# Side-chain substitutions in a minibinder against a nuclear transport factor 2 family protein

Our target is a bacterial nuclear transport factor 2 family protein: MKELIETFYTGLNEQNAEKMISCYHEDVVFEDPAFGKLNSDRAKKMWKMLCKNGKDMKIEFSKIEANDQKGSAHWEAWYTFSQTGRSVHNSIDAEFEFKDGKIIKHIDHFNLHQWASQAIGWKGKLLGGTNFFKKKLQQQTNRLLDKF

Our starting minibinder has 94 residues: GEEEKAEILEFLKEMIEQVEKMIKDEDPDLNPFEMRVLKNLLPLLKKLYEFVKNSTVEEIKEGFGVGEGDTMLNKGWEVLQRLFEEAKEIAKKQ

In silico complex, binder last:
């Protein structure tokens, strides 16, 4: 299963959403702080959107661990947040569960406050640690996903 | 409702604490104008917090201008934006 995780992140670094999606079980669920919980169709759509819009993104991944049921990895991303033009360096810890040789559960953990501080600046530093900001961000990201 | 009031209070408390921290630490990510905005914003946030804390749900709805088809949370966000603008206007005169 380590190779499956490696394929997934190689796909992300190549902006190849189809390679990433090929690692997903048809019933996959995804969650992170920025989008909240996404079902299979929306999780696949999210990666397509991020790969299409994130052409400048570079990623590094490491600390891949897996057995037949569960896996984890560390990854980091560098990109420009288009709404502000600010540079972002995000540090993410991923958890995976597997079924039928595919990823069926994928949870990304990162510090939303630190992300907001980088992406938005001082107002992000002020607001980004609040639950209210998290809710508003998730509403906005899901609205963008709906339109994609 | 009472849940919205509690949520607004928690949010304002968190904001006040963060503003106080950023001022105390002389946060290096802020330029002098932005620091003045924060210093002017702090008393406005504290005043809003005391208003919400000491008011009934109906008084908050009236004070925020909550009408049909709107919520205290949405109007509270608008009030917050006005406080940001007020703090910026004060900072421009300093």
């Amino acid at each position: 299963m380590k190779e499956l995780i490696e394929t997934f992140y190689t796909g992300l670094n190549e902006q190849n959403a189809e390679k990433m999606i090929s690692c997903y079980h048809e019933d996959v669920v995804f969650e992170d702080p920025a989008f909240g919980k996404l079902n299979s169709d929306r999780a696949k759509k999210m990666w397509k959107m991020l790969c299409k819009n994130g052409k400048d993104m570079k990623i590094e991944f490491s600390k891949i661990e897996a057995n037949d049921q569960k896996g984890s990895a560390h990854w980091e991303a560098w990109y420009t947040f288009s709404q502000t033009g600010r540079s972002v360096h995000n540090s993410i810890d991923a958890e995976f569960e597997f079924k039928d040789g595919k990823i069926i559960k994928h949870i990304d953990h990162f510090n939303l406050h630190q992300w907001a501080s980088q992406a938005i600046g001082w107002k992000g530093k002020l607001l980004g640690g609040t639950n209210f900001f998290k809710k508003k961000l998730q509403q906005q990201t899901n609205r963008l996903l709906d339109k994609f | 409702g009472e849940e919205e009031k509690a949520e607004i209070l928690e949010f304002l408390k968190e904001m006040i604490e963060q503003v106080e921290k950023m001022i105390k630490d002389e946060d290096p990510d802020l330029n002098p104008f932005e620091m003045r905005v924060l210093k002017n914003l702090l008393p406005l946030l504290k005043k809003l917090y005391e208003f919400v804390k000491n008011s009934t749900v109906e008084e908050i709805k009236e004070g925020f201008g909550v009408g049909e088809g709107d919520t205290m949370l949405n109007k509270g966000w608008e009030v917050l934006q006005r406080l940001f603008e007020e703090a910026k206007e004060i900072a421009k005169k300093q």

The site is mostly helical. The target presents hydrophobic W122, L126, L127 and F132, interspersed with lysines K123, K125, K135 and K136, and the binder meets them with helices 1, 2 and 4 and a loop. Every structure and outcome we discuss comes from computation, with nothing measured at the bench.

## Trial 1: M22V

M22V in the binder is expected to lower affinity for the target. M22, in helix 1, rests against target K125 and L126. Valine may be too short to reach them, though the variant cannot be placed reliably enough to tell.

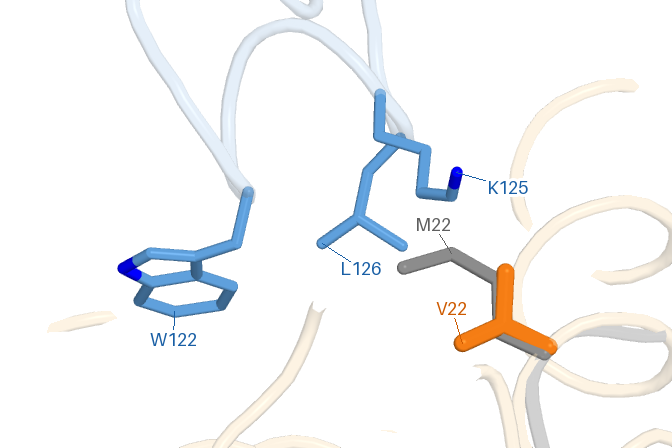
M22V with target W122, K125 and L126, showing the old side chain in gray, the new in orange and target residues in blue. Here and below, any dashes link polar atoms that lie close in one sampled model; the text follows the consensus of the predictions, so the two can differ.

## Trial 2: L38R

In the L38R variant, the predicted interaction is greatly weakened. This helix 2 leucine lies against target W122, and with arginine no dependable binding arrangement emerges. A charge probably suits this hydrophobic spot poorly.

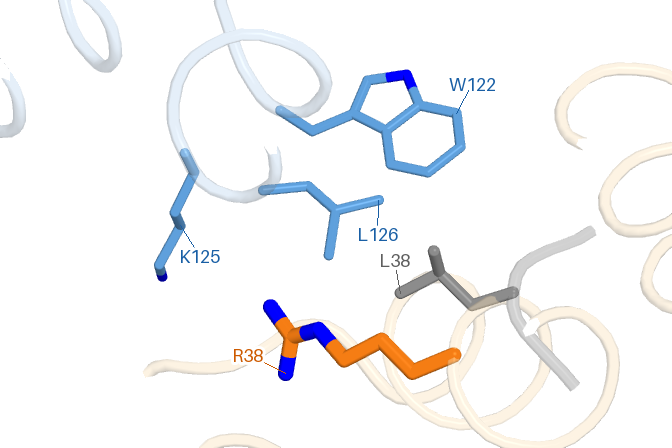
L38R with target W122, K125 and L126.

## Trial 3: L38Y

With L38Y, binding is expected to decrease relative to the running best, still our starting design. Tyrosine touches target W122 and L126 and hydrogen-bonds to the W122 backbone, while binder E85 gains a salt bridge to target K123. But binder Q18, M22 and L30 lose contacts with target K125, L126 and W122, respectively. The larger, more polar side chain seems to unsettle its neighbours.

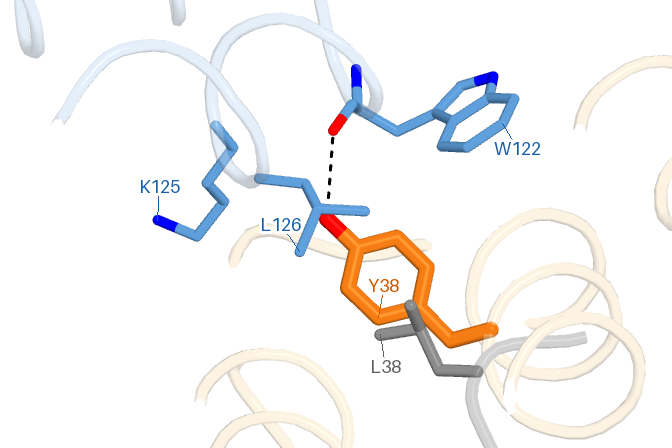
L38Y beside target W122, K125 and L126.

## Trial 4: L73F

L73F is expected to raise affinity. Leucine here in helix 4 has no consistent target contact, whereas phenylalanine reaches target F132, plausibly extending the interface through a pairing of aromatic rings. We carry L73F forward.

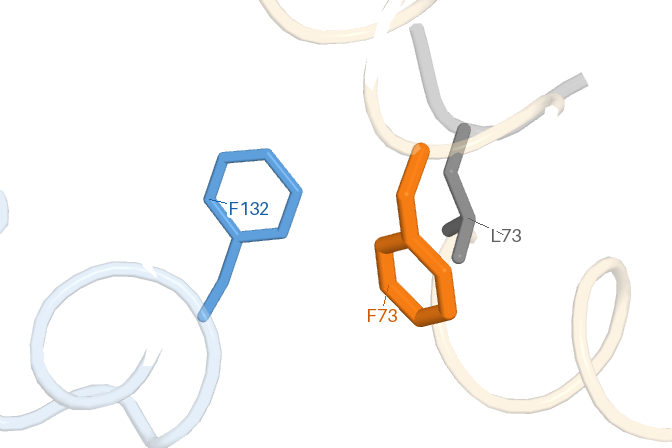
L73F with target F132.

## Trial 5: F84Y

In the F84Y variant, the modelled interaction is much weaker. F84, in helix 4, nestles against target W122, K123 and L126. Tyrosine adds only a hydroxyl, yet the binder's placement becomes uncertain. Perhaps that group finds neither room nor a hydrogen-bond partner.

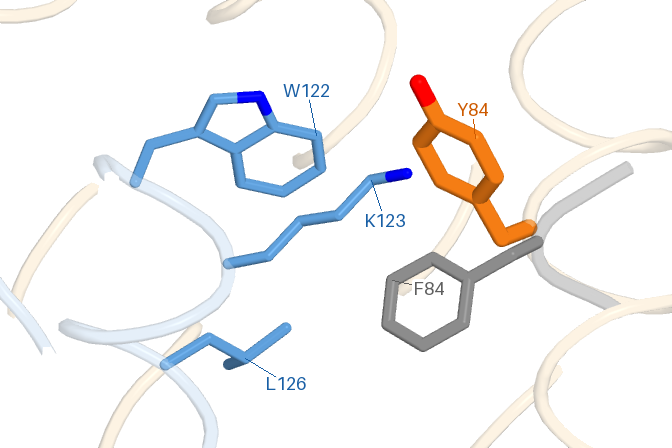
F84Y with target W122, K123 and L126.

## Trial 6: M15T

With M15T, binding is expected to increase relative to the running best. In helix 1, methionine touches target L126 and L127; threonine keeps only L126, and binder L80 takes up L127. The shorter side chain may let helix 4 settle against the target. We keep M15T alongside L73F.

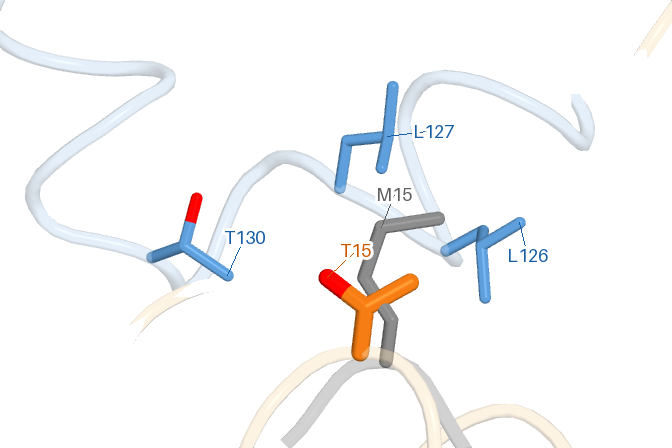
M15T with target L126, L127 and T130.

## Trial 7: V37T

V37T is expected to lower affinity. In the running best, this helix 2 valine leans on target W122, which threonine only grazes. The two are similar in shape, so the likely cost is trading a methyl for a hydroxyl beside the ring.

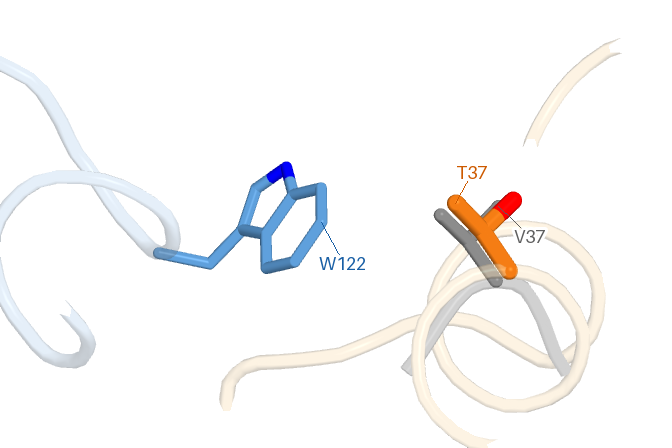
V37T with target W122.

## Trial 8: F11H

In the F11H variant, the predicted interaction is sharply weakened. F11, in helix 1, covers target L127, T130 and F132. Histidine instead meets N131 and F132, hydrogen-bonding to the latter's backbone.

Binder E14, W77 and L80 gain contacts with target N131, F133 and F132, respectively, but T15 loses target L126 and L80 loses L127. New hydrogen bonds apparently cannot repay the lost coverage of those leucines.

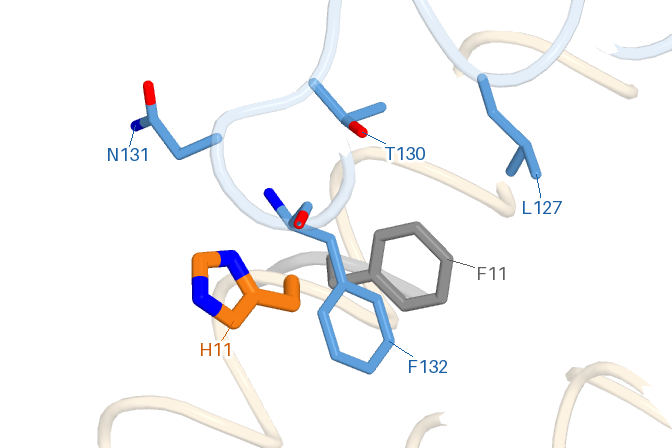
F11H with target L127, T130, N131 and F132.

## Trial 9: L80W

With L80W, binding is expected to decrease. In helix 4, tryptophan keeps leucine's contact with target L127 and adds L126. Binder E14 gains target T130, and E34 and L38 gain contacts with W122. However, binder T15 loses target L126 and F84 loses L127, suggesting that the bulky ring displaces useful packing.

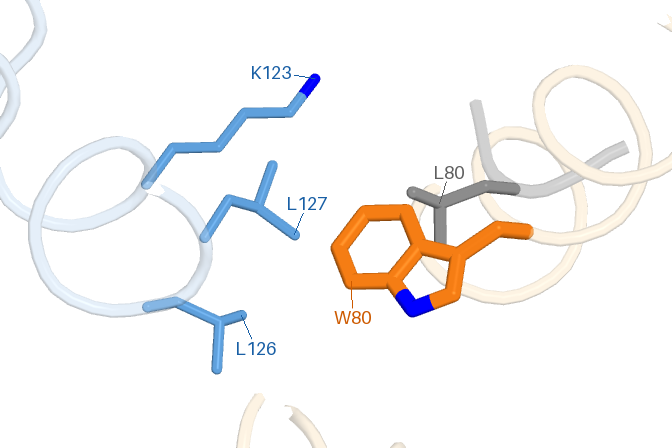
L80W with target K123, L126 and L127.

## Trial 10: V19A

V19A is expected to raise affinity substantially. Valine in helix 1 presses on target L126; alanine hardly reaches it, while binder L38 regains target W122. Removing bulk may let the surrounding surfaces fit more closely. V19A joins the running best.

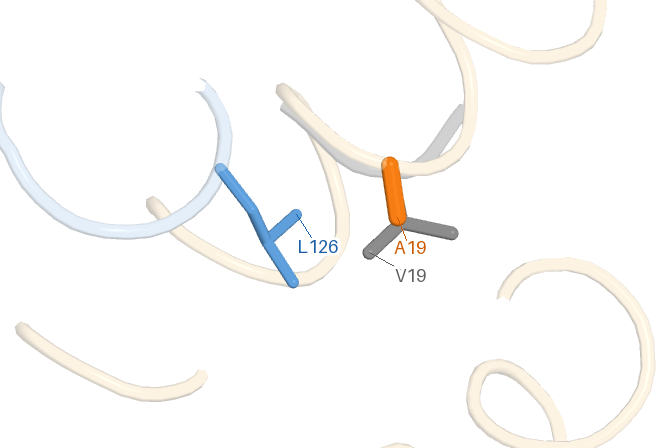
V19A with target L126.

## Trial 11: L80I

In the L80I variant, the predicted interaction is preserved. Isoleucine loses leucine's contact with target L127 and forms no lasting replacement. That contact appears dispensable, which fits crowding as tryptophan's problem. We retain leucine.

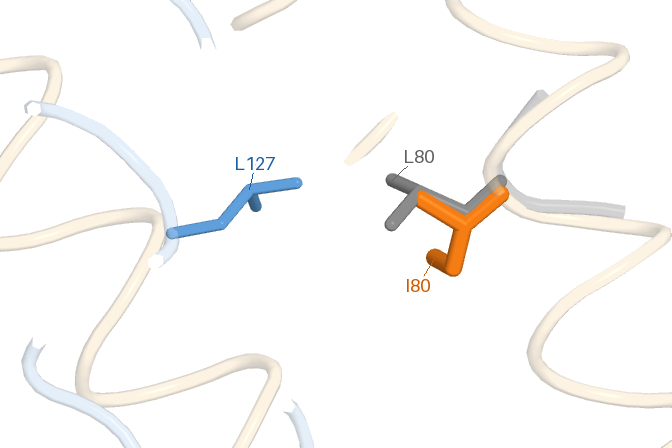
L80I with target L127.

## Trial 12: L41R

With L41R, binding is expected to decrease. This helix 2 leucine just brushes target L126, and arginine finds no regular partner. Binder T15, D29 and N74 gain contacts with target L127, K125 and K136, respectively, while F84 loses L127. These shifts offer no clear explanation, though charge near the hydrophobic patch may be unfavorable.

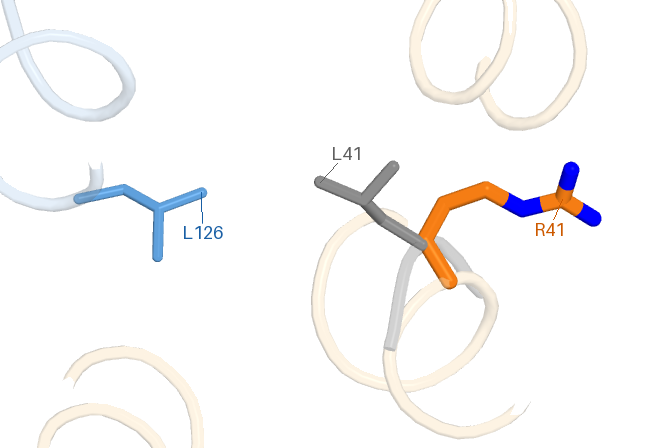
L41R with target L126.

## Trial 13: A19S

A19S is expected to leave affinity intact. Serine, like alanine, only skims target L126, and binder D29 gains packing against target K125. Small size seems to matter more than polarity here. Alanine stays.

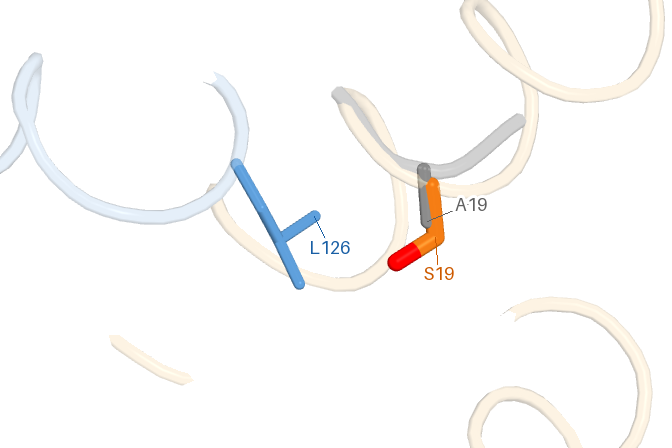
A19S with target L126.

## Trial 14: L41F

In the L41F variant, the modelled interaction is about as strong as before. Phenylalanine makes fuller contact with target L126 than leucine does, without evident benefit. The position appears to tolerate hydrophobic bulk better than charge, and we keep leucine.

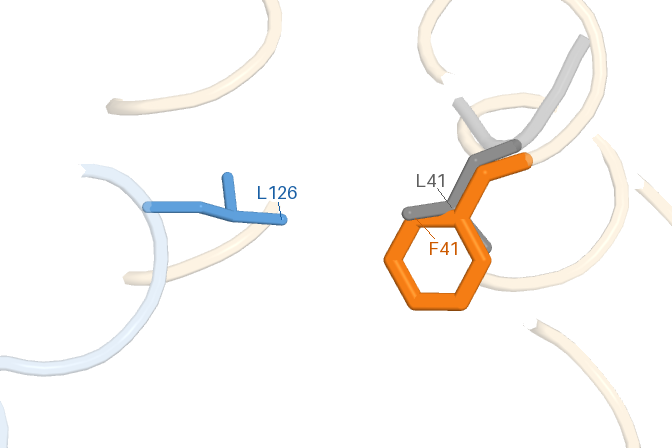
L41F beside target L126.

## Trial 15: L30V

With L30V, binding is expected to stay level with the running best. Either side chain reaches target W122 from the binder's loop, so the smaller one seems sufficient. The substitution is not carried forward.

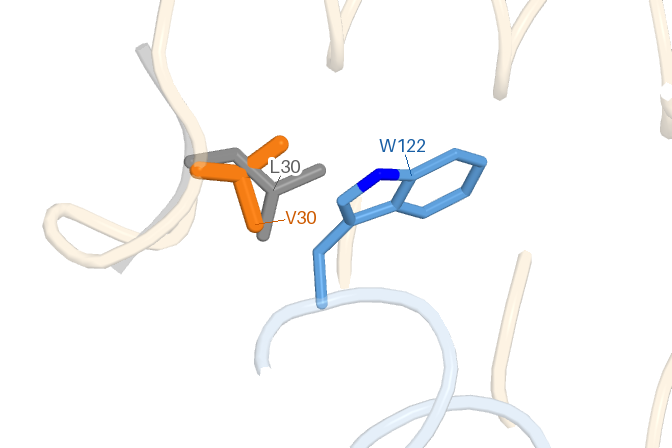
L30V with target W122.

## L73F+M15T+V19A

The best design overall carries L73F+M15T+V19A. Its interface is confidently modelled, and its predicted binding is far better than the start's.

Here is its sequence: GEEEKAEILEFLKETIEQAEKMIKDEDPDLNPFEMRVLKNLLPLLKKLYEFVKNSTVEEIKEGFGVGEGDTMFNKGWEVLQRLFEEAKEIAKKQ

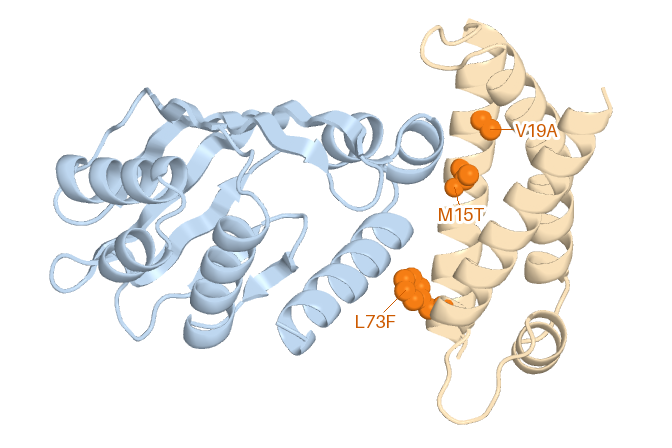
The whole complex, with the target pale blue, the binder pale orange and the L73F+M15T+V19A side chains as orange spheres.

So what does this target want? The predictions favor hydrophobic coverage of its W122, L126, L127 and F132. On the binder, that means phenylalanines at 11, 73 and 84, methionine at 22, valine at 37 and leucine at 38. Around that packing, binder D27 and D29 form salt bridges with target K125, and E7 with K135, though no trial tests these.

The predictions also favor less bulk opposite target L126: threonine at binder position 15, and alanine or serine at 19. Positions 30, 41 and 80 accept some hydrophobic alternatives. The substitutions to avoid bring polar groups to 11, 37, 38 or 84, arginine to 41, a short valine to 22 or tryptophan to 80, even where they create extra contacts.